Interviewer: What is the target?

Designer: A plasmid stabilization protein from unclassified Betaproteobacteria, possibly just one domain of it.

Interviewer: The binder is an antibody Fv, numbered sequentially along each chain.

Target: MQIVYRRAAEGEFYEAAVRYEDRSLGLGRRFIAEVDASLQRALEHPAIYAELYRGIRGVSVRGFPYTVYFRAERDRLVVMAVFHDKRDPKVWQGRA

Starting design: VH: QVQLKESGPGLVAPSQSLSITCTVSGFSLTSYRVNWVRQPPGKGLEWLGMIGTGGSTNYNSALKSRLSISKDNSKSQVFLKMNSLHTDDTARYYCARNQYRAPAYWGQGTTLTVSS VL: DIQMTQSPASLSASVGETVTITCRASGNIGFKLAWYQQKQGKSPQLLVYYIFFLADGVPSRFSGSGSGTQYSLKINSLQPEDFGSYYCQHNSYDGVTFGGGTKLEIK

Modelled complex:
Amino acid sequence: MQIVYRRAAEGEFYEAAVRYEDRSLGLGRRFIAEVDASLQRALEHPAIYAELYRGIRGVSVRGFPYTVYFRAERDRLVVMAVFHDKRDPKVWQGRA
Amino acid sequence: QVQLKESGPGLVAPSQSLSITCTVSGFSLTSYRVNWVRQPPGKGLEWLGMIGTGGSTNYNSALKSRLSISKDNSKSQVFLKMNSLHTDDTARYYCARNQYRAPAYWGQGTTLTVSS
Amino acid sequence: DIQMTQSPASLSASVGETVTITCRASGNIGFKLAWYQQKQGKSPQLLVYYIFFLADGVPSRFSGSGSGTQYSLKINSLQPEDFGSYYCQHNSYDGVTFGGGTKLEIK
């Protein structure tokens, strides 16, 4: 199973990383590492993460107020969104 | 600690087939994509293909008809096979694990010489 | 397929100088661009990923920049250990493309 980002999620991930790096040197690199680590945990056992909306599941990013929303498919884990926890969930739900 | 190590025949005759094994440690092949890359003597890097965590493969379009990548998750091994070798397939062959959407952790490489 | 054109193909510079290596893509490639260093006789090492971010252990004298089709690797205050070859790399949905490389020689 490989990790694939939808275009919107890829943009969100990159923009968040750049914003964190602008805030403090090295913070964006830490954010990237924690997102990657969260997705690796989800890749190993996707079913332990509860379905939140139409097959989409969430994994929290350790040490950051972000959740990565994903769908587990037969041969891949598709990242649907990389959202700040306070952001309106209807936005990523509209991508289902 | 992430490690990759390539092992191959060293010398092969033209028209024969190549088989190289990449043995990995410090990570699971069910969690990370692995790439194959080669480098002819004195030349640049050429991507050959990759195998995903679920076993799906992608190949360099110019070489696709001659390449096969497979793996054995339980043995922590990735295999590169290349048919119909030419002398210009002489190169150092690397396997590399993805991180950050890129080949990030590389083996030391193994040299293949294709000669009569 | 996207092609990556590096320039210059070779470069000589003195210790303490600042150098810039460029990579041009044949089409818009977004942010999935990386830079590698390869010292003679060694495996490639990831230096920079996602255009800007330094890999672990890479000195801050290295920096990446760029957008669209043009990207650069800058090395400030060149050190003797910086000698070697440098490659840009783009990752697409279907594969990986490397630039042709830049050989950096220290005088």
């Amino acid at each position: 199973m490989q990790i694939v980002y939808r275009r919107a999620a890829e943009g969100e991930f990159y923009e968040a990383a750049v914003r964190y790096e602008d805030r403090s040197l090295g913070l964006g690199r830490r954010f990237i590492a924690e997102v990657d680590a969260s997705l690796q945990r989800a890749l190993e056992h996707p079913a332990i993460y509860a379905e939140l909306y139409r097959g989409i599941r969430g994994v929290s990013v350790r040490g950051f107020p972000y959740t990565v929303y994903f769908r587990a498919e037969r041969d891949r884990l598709v990242v649907m969104a990389v959202f700040h926890d306070k952001r309106d969930p209807k936005v990523w739900q509209g991508r289902a | 600690q992430v490690q990759l190590k390539e092992s191959g025949p060293g010398l092969v005759a033209p028209s024969q087939s190549l088989s190289i094994t990449c043995t990995v440690s410090g990570f699971s092949l069910t969690s990370y994509r692995v790439n194959w890359v080669r480098q002819p003597p004195g030349k640049g890097l050429e991507w050959l293909g990759m195998i995903g965590t679920g076993g799906s493969t992608n190949y360099n379009s110019a070489l696709k008809s001659r390449l096969s990548i497979s793996k054995d998750n339980s043995k922590s091994q990735v295999f590169l096979k290349m048919n119909s070798l030419h002398t210009d397939d002489t190169a150092r062959y690397y396997c590399a694990r993805n991180q950050y959407r890129a080949p990030a952790y590389w083996g030391q490489g193994t040299t293949l010489t294709v000669s009569s | 397929d996207i092609q990556m054109t590096q320039s210059p193909a070779s470069l000589s510079a003195s210790v303490g100088e600042t150098v810039t290596i460029t990579c041009r893509a044949s089409g818009n490639i977004g942010f999935k661009l990386a830079w590698y260093q390869q010292k003679q006789g060694k495996s490639p090492q990831l230096l920079v990923y996602y255009i800007f971010f330094l890999a672990d252990g890479v000195p801050s004298r290295f920096s990446g920049s760029g957008s669209g089709t043009q990207y650069s690797l800058k090395i400030n205050s060149l050190q003797p250990e910086d000698f070697g070859s440098y490659y840009c790399q783009h990752n697409s949905y279907d594969g990986v493309t490397f630039g042709g490389g830049t050989k950096l020689e220290i005088k």

Where is the site?

Designer: Mostly on target helices, where nonpolar Phe13, Tyr14, Val18 and Ile32 lie among charged Glu10, Arg29 and Glu44. All structures and binding changes here are computed, not measured.

Interviewer: Predict how VH G52W affects complex formation.

Designer: It is predicted to be disfavoured. Gly52 in CDR-H2 has no steady target contact, and with tryptophan the binder cannot be placed confidently. There may be too little room, so I keep glycine.

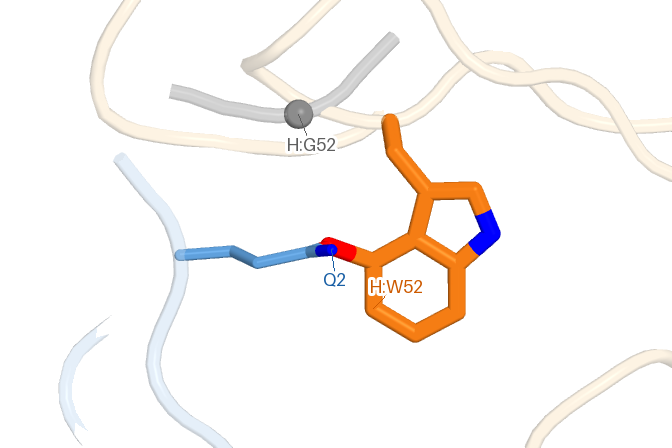
VH G52W near target Gln2, with the old side chain gray, the new one orange and target residues blue. The close-ups each come from a single predicted structure, whose polar contacts are dashed; only those that persist from model to model count as bonds in the text.

Interviewer: Does VH R33Q give the target a stronger partner?

Designer: Yes, a stronger one is predicted, making this the best design so far. Arg33 in CDR-H1 hydrogen-bonds to target Gln2, whereas glutamine simply rests against it. VL Phe52 also loses target Tyr14, so the contacts don't explain the gain.

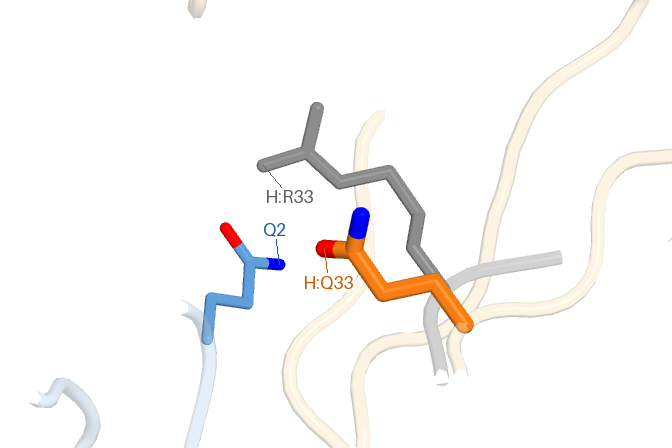
VH R33Q beside target Gln2.

Interviewer: Tell me whether VL F53W affects binding.

Designer: Predicted binding weakens. Phe53 in CDR-L2 nestles among target Ala17, Glu21, Gly28, Arg29 and Ile32. Tryptophan yields no reliable model of the complex, perhaps because its larger ring doesn't fit.

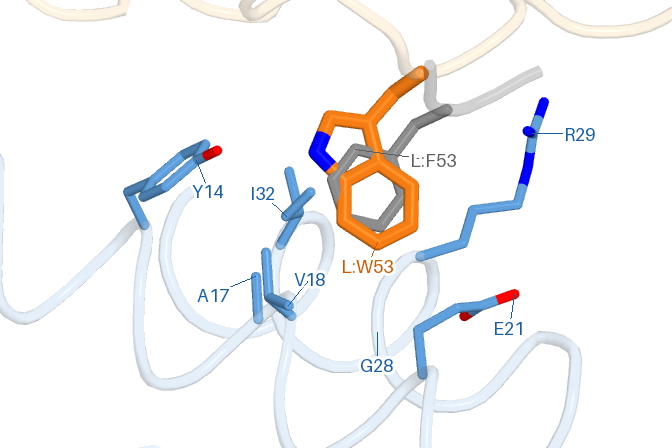
VL F53W with target Ala17, Glu21, Gly28 and Ile32.

Interviewer: Is VH R101E an improvement or a regression?

Designer: Neither; it is predicted to perform on par. Glutamate at this CDR-H3 position keeps arginine's contact with target Tyr5 but loses the salt bridge to target Glu10. That bridge seems dispensable, though Arg101 stays.

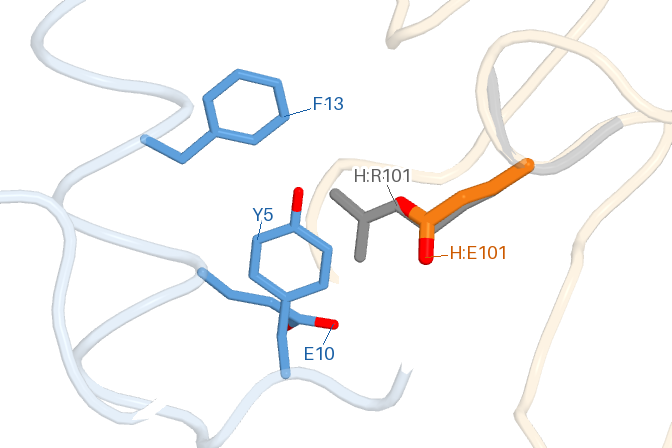
VH R101E with target Tyr5, Glu10 and Phe13.

Interviewer: Do VH S31R and T53S together make the binder stick better?

Designer: Yes, predicted binding improves, and both carry forward. In CDR-H1, Ser31's hydrogen bonds to target Gln40 and Glu44 give way to an arginine salt bridge with Glu44. In CDR-H2, serine keeps threonine's hydrogen bond to the target's Met1 backbone, with less packing. The charge pairing may help, but neither replacement is tested alone.

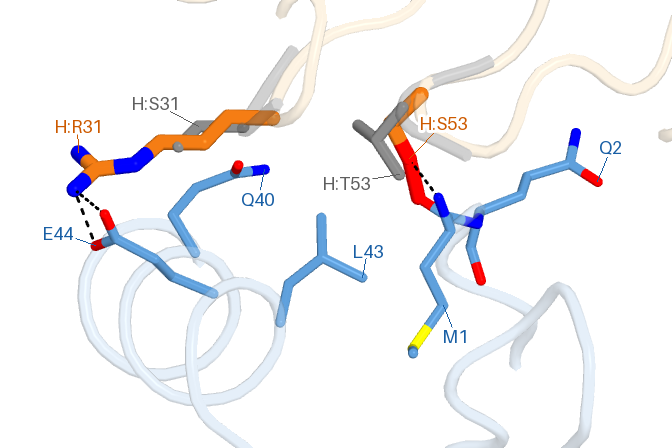
VH S31R and T53S with target Met1, Gln40 and Glu44.

Interviewer: Would VH G54D disrupt binding?

Designer: Yes, it is predicted to weaken it. Gly54 in CDR-H2 only grazes target Met1, while aspartate sits near target Asp75 and probably repels it. VL Tyr50 also loses its backbone hydrogen bond to target Tyr14.

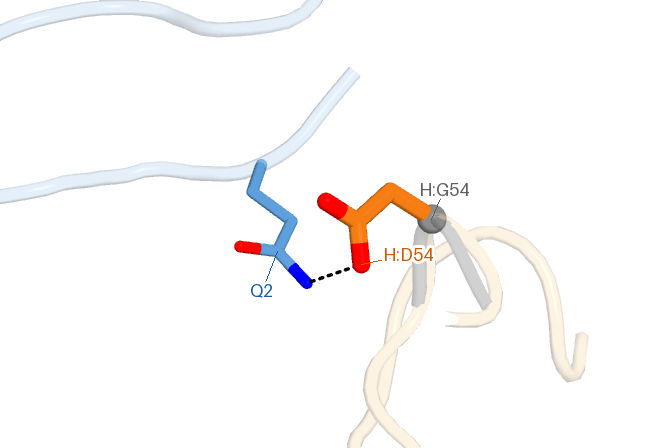
VH G54D near target Gln2, with the old binder laid onto the new pose.

Interviewer: What do you predict for VH G54D with VL D56S?

Designer: Complex formation is predicted to be disfavoured against the best design so far. VH Asp54 again meets target Asp75, and serine in CDR-L2 gives up VL Asp56's salt bridge to target Arg29. Since G54D hurts alone, the serine's share is unclear. Neither stays.

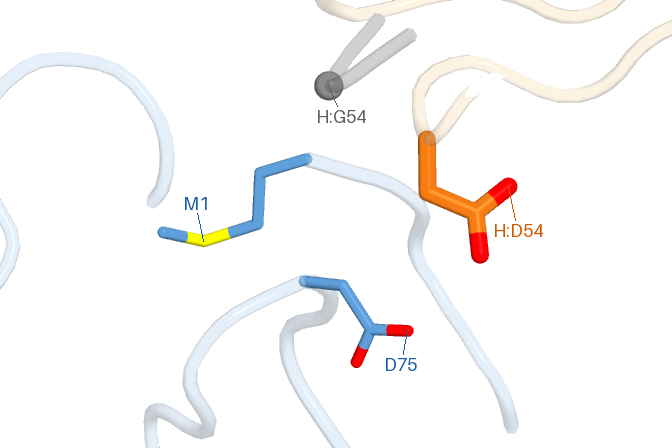
VH G54D with target Met1 and Asp75.

Interviewer: Does VL Y50H make a stronger partner?

Designer: No, a far weaker one is predicted. Tyr50 in CDR-L2 lies against target Phe13, Tyr14 and Ile32. Histidine leaves the binder's position uncertain; its smaller, more polar ring probably covers this nonpolar patch poorly.

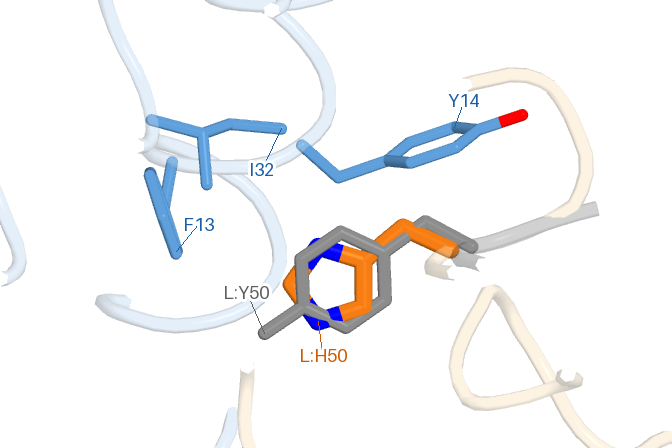
VL Y50H with target Phe13, Tyr14 and Ile32.

Interviewer: Does VL F31K affect binding?

Designer: Predicted binding weakens sharply. Phe31 in CDR-L1 leans on target Glu10 and Tyr14, and lysine gives no dependable arrangement. Despite the nearby acid, a positive charge seems a poor substitute for the ring.

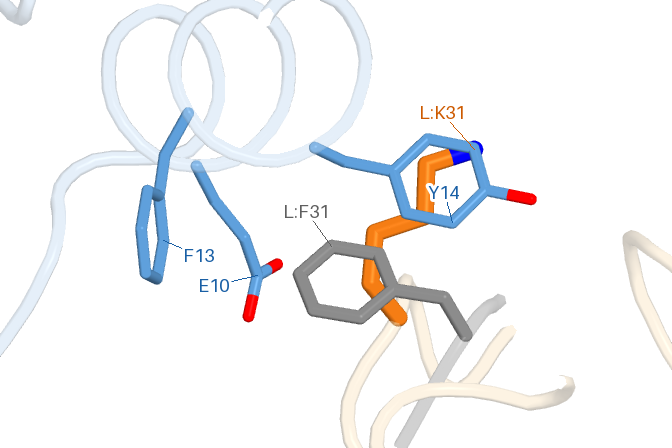
VL F31K with target Glu10, Phe13 and Tyr14.

Interviewer: Is VL F52I an improvement or a regression?

Designer: A predicted improvement, and it carries forward. Phe52 in CDR-L2 rests on target Val18, while isoleucine only brushes Val18 and Tyr14. VL Phe53 now reaches Val18, so the smaller side chain may let its neighbour settle in.

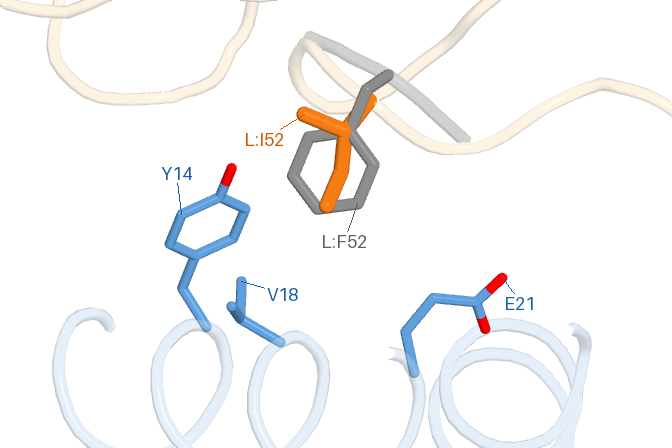
VL F52I with target Tyr14, Val18 and Glu21.

Interviewer: Do VH S53K and VL Y49F make it stick better?

Designer: Yes, predicted binding improves greatly, and I keep both. VH Lys53 trades serine's hydrogen bond to target Met1 for one to Gln40. In the VL framework, Phe49 keeps tyrosine's contact with target Ile32 and adds Arg29. VL Phe53 gains target Tyr14 and loses Arg29, and VL Lys32 loses its salt bridge to target Glu10. Longer reach or snugger packing could be responsible; the credit can't be divided.

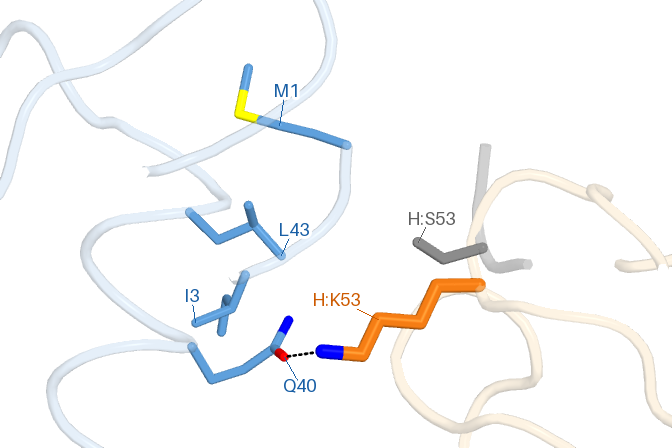
VH S53K with target Met1, Ile3, Gln40 and Leu43.

Interviewer: Would VL Y93R disrupt binding?

Designer: No, predicted binding looks undisturbed. Neither residue at this CDR-L3 position holds a steady target contact, which probably explains the indifference. Tyr93 stays.

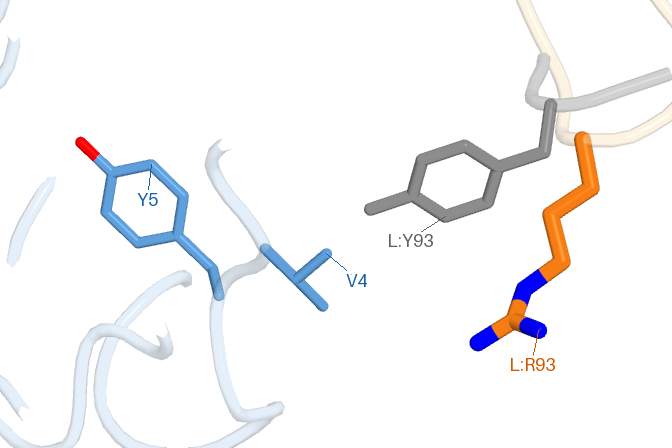
VL Y93R near target Val4 and Tyr5.

Interviewer: Predict the outcome of VH Y100I with VL I52T.

Designer: Complex formation is predicted to be strongly disfavoured. Isoleucine in CDR-H3 still meets target Ile32, as tyrosine does, but the more polar VL Thr52 loses target Val18 and merely skims Tyr14. VH Arg101's salt bridge and VL Tyr50's hydrogen bond also go. Either replacement could be responsible.

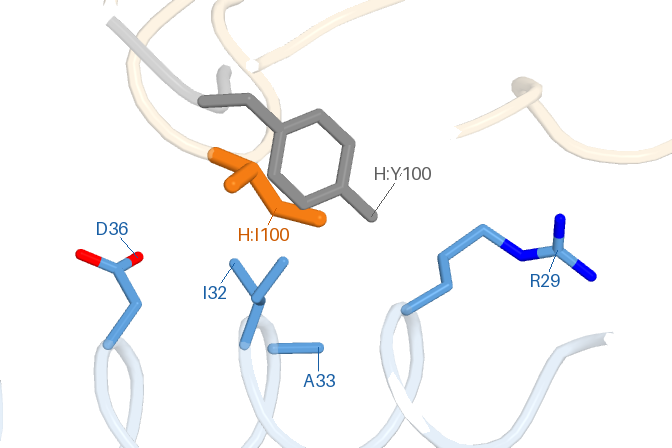
VH Y100I with target Arg29, Ile32 and Asp36.

Interviewer: Do VL F31D and D56E give a stronger partner?

Designer: No, a much weaker one is predicted. Asp31 touches target Val18 instead of Glu10 and Tyr14, and Glu56 loses the salt bridge to target Arg29 despite keeping the charge. Losing the ring and placing an acid near Glu10 may hurt, but the replacements aren't separated.

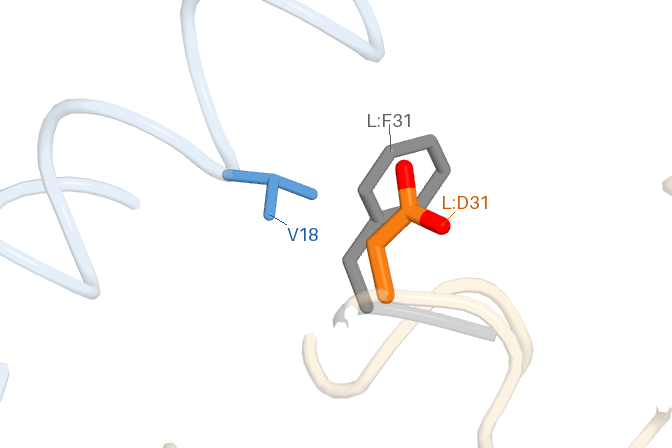
VL F31D near target Val18, with the old binder laid onto the new pose.

Interviewer: Tell me whether VH Y100I with VL F31K affects binding.

Designer: Predicted binding falls steeply. VH Ile100 hardly reaches target Ile32 and Asp36, and VL Lys31 keeps target Tyr14 but loses Glu10. F31K is very costly alone in an earlier design, so this says little about Y100I.

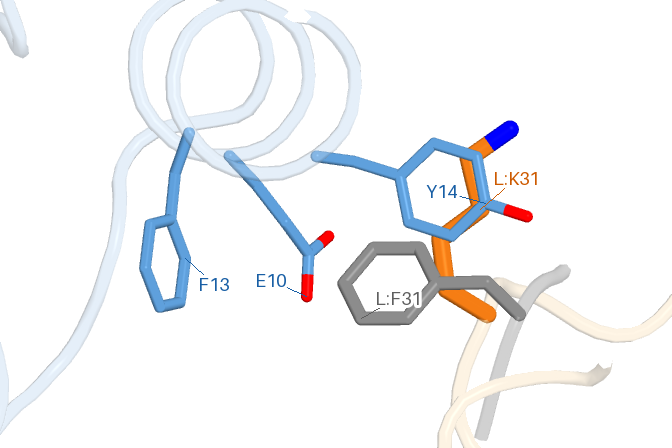
VL F31K with target Glu10, Phe13 and Tyr14.

Interviewer: Is VL F53L an improvement or a regression?

Designer: A large predicted regression. Phe53 spans target Tyr14, Ala17, Val18, Glu21, Gly28 and Ile32, while leucine retains only Glu21. New CDR-H3 contacts don't compensate. With tryptophan also worse, phenylalanine's size and flat shape seem to suit this surface.

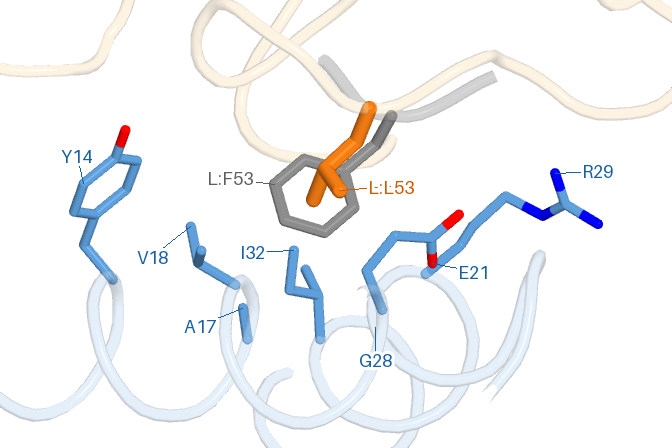
VL F53L with target Tyr14, Ala17, Val18, Glu21, Gly28 and Ile32.

Interviewer: Does VL Y50F make the binder stick better?

Designer: No, predicted binding worsens. Phenylalanine keeps target Phe13, Ile32 and the backbone hydrogen bond to Tyr14, but no longer stacks against Tyr14. VH Arg101 also loses its salt bridge. Given the histidine result, both the ring and its hydroxyl may matter.

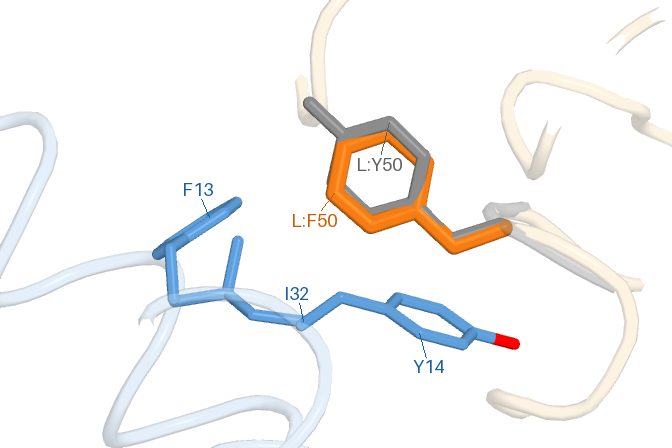
VL Y50F with target Phe13, Tyr14 and Ile32.

Interviewer: Which design is best overall?

Designer: The one with VH S31R, R33Q and T53K (by way of serine), plus VL Y49F and F52I. It is predicted to bind far better than the start, with a confidently modelled interface.

Final design: VH: QVQLKESGPGLVAPSQSLSITCTVSGFSLTRYQVNWVRQPPGKGLEWLGMIGKGGSTNYNSALKSRLSISKDNSKSQVFLKMNSLHTDDTARYYCARNQYRAPAYWGQGTTLTVSS VL: DIQMTQSPASLSASVGETVTITCRASGNIGFKLAWYQQKQGKSPQLLVFYIIFLADGVPSRFSGSGSGTQYSLKINSLQPEDFGSYYCQHNSYDGVTFGGGTKLEIK

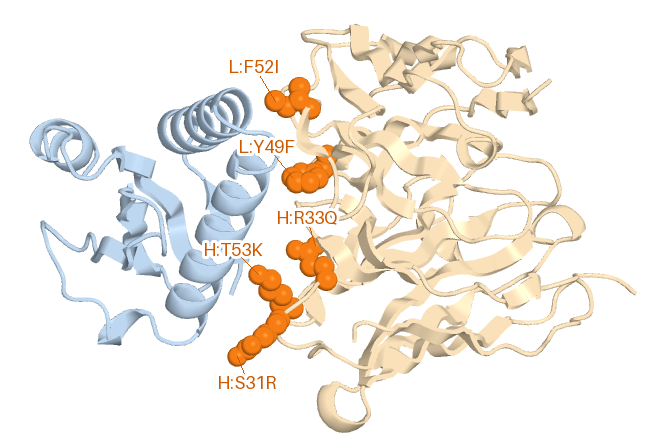
The final complex, with the target pale blue, the binder pale orange and side chains that differ from the start as orange spheres.

Interviewer: What does this target want from a binder?

Designer: The predictions favour aromatic VL residues over the target's Phe13, Tyr14 and Ile32 region: phenylalanine at 31 and 53 and tyrosine at 50, with a smaller nonpolar isoleucine at 52. They also favour glutamine at VH 33.

With less certainty, since these change only in pairs, they favour VH Arg31 facing target Glu44, VH Lys53 reaching Gln40, VH Tyr100 and VL Phe49 against Ile32, and VL Asp56 opposite Arg29. VH 101 and VL 93 appear tolerant.

They argue against tryptophan at VH 52, an acid at VH 54, charge at VL 31, and enlarging or shrinking the rings at VL 53 and 50.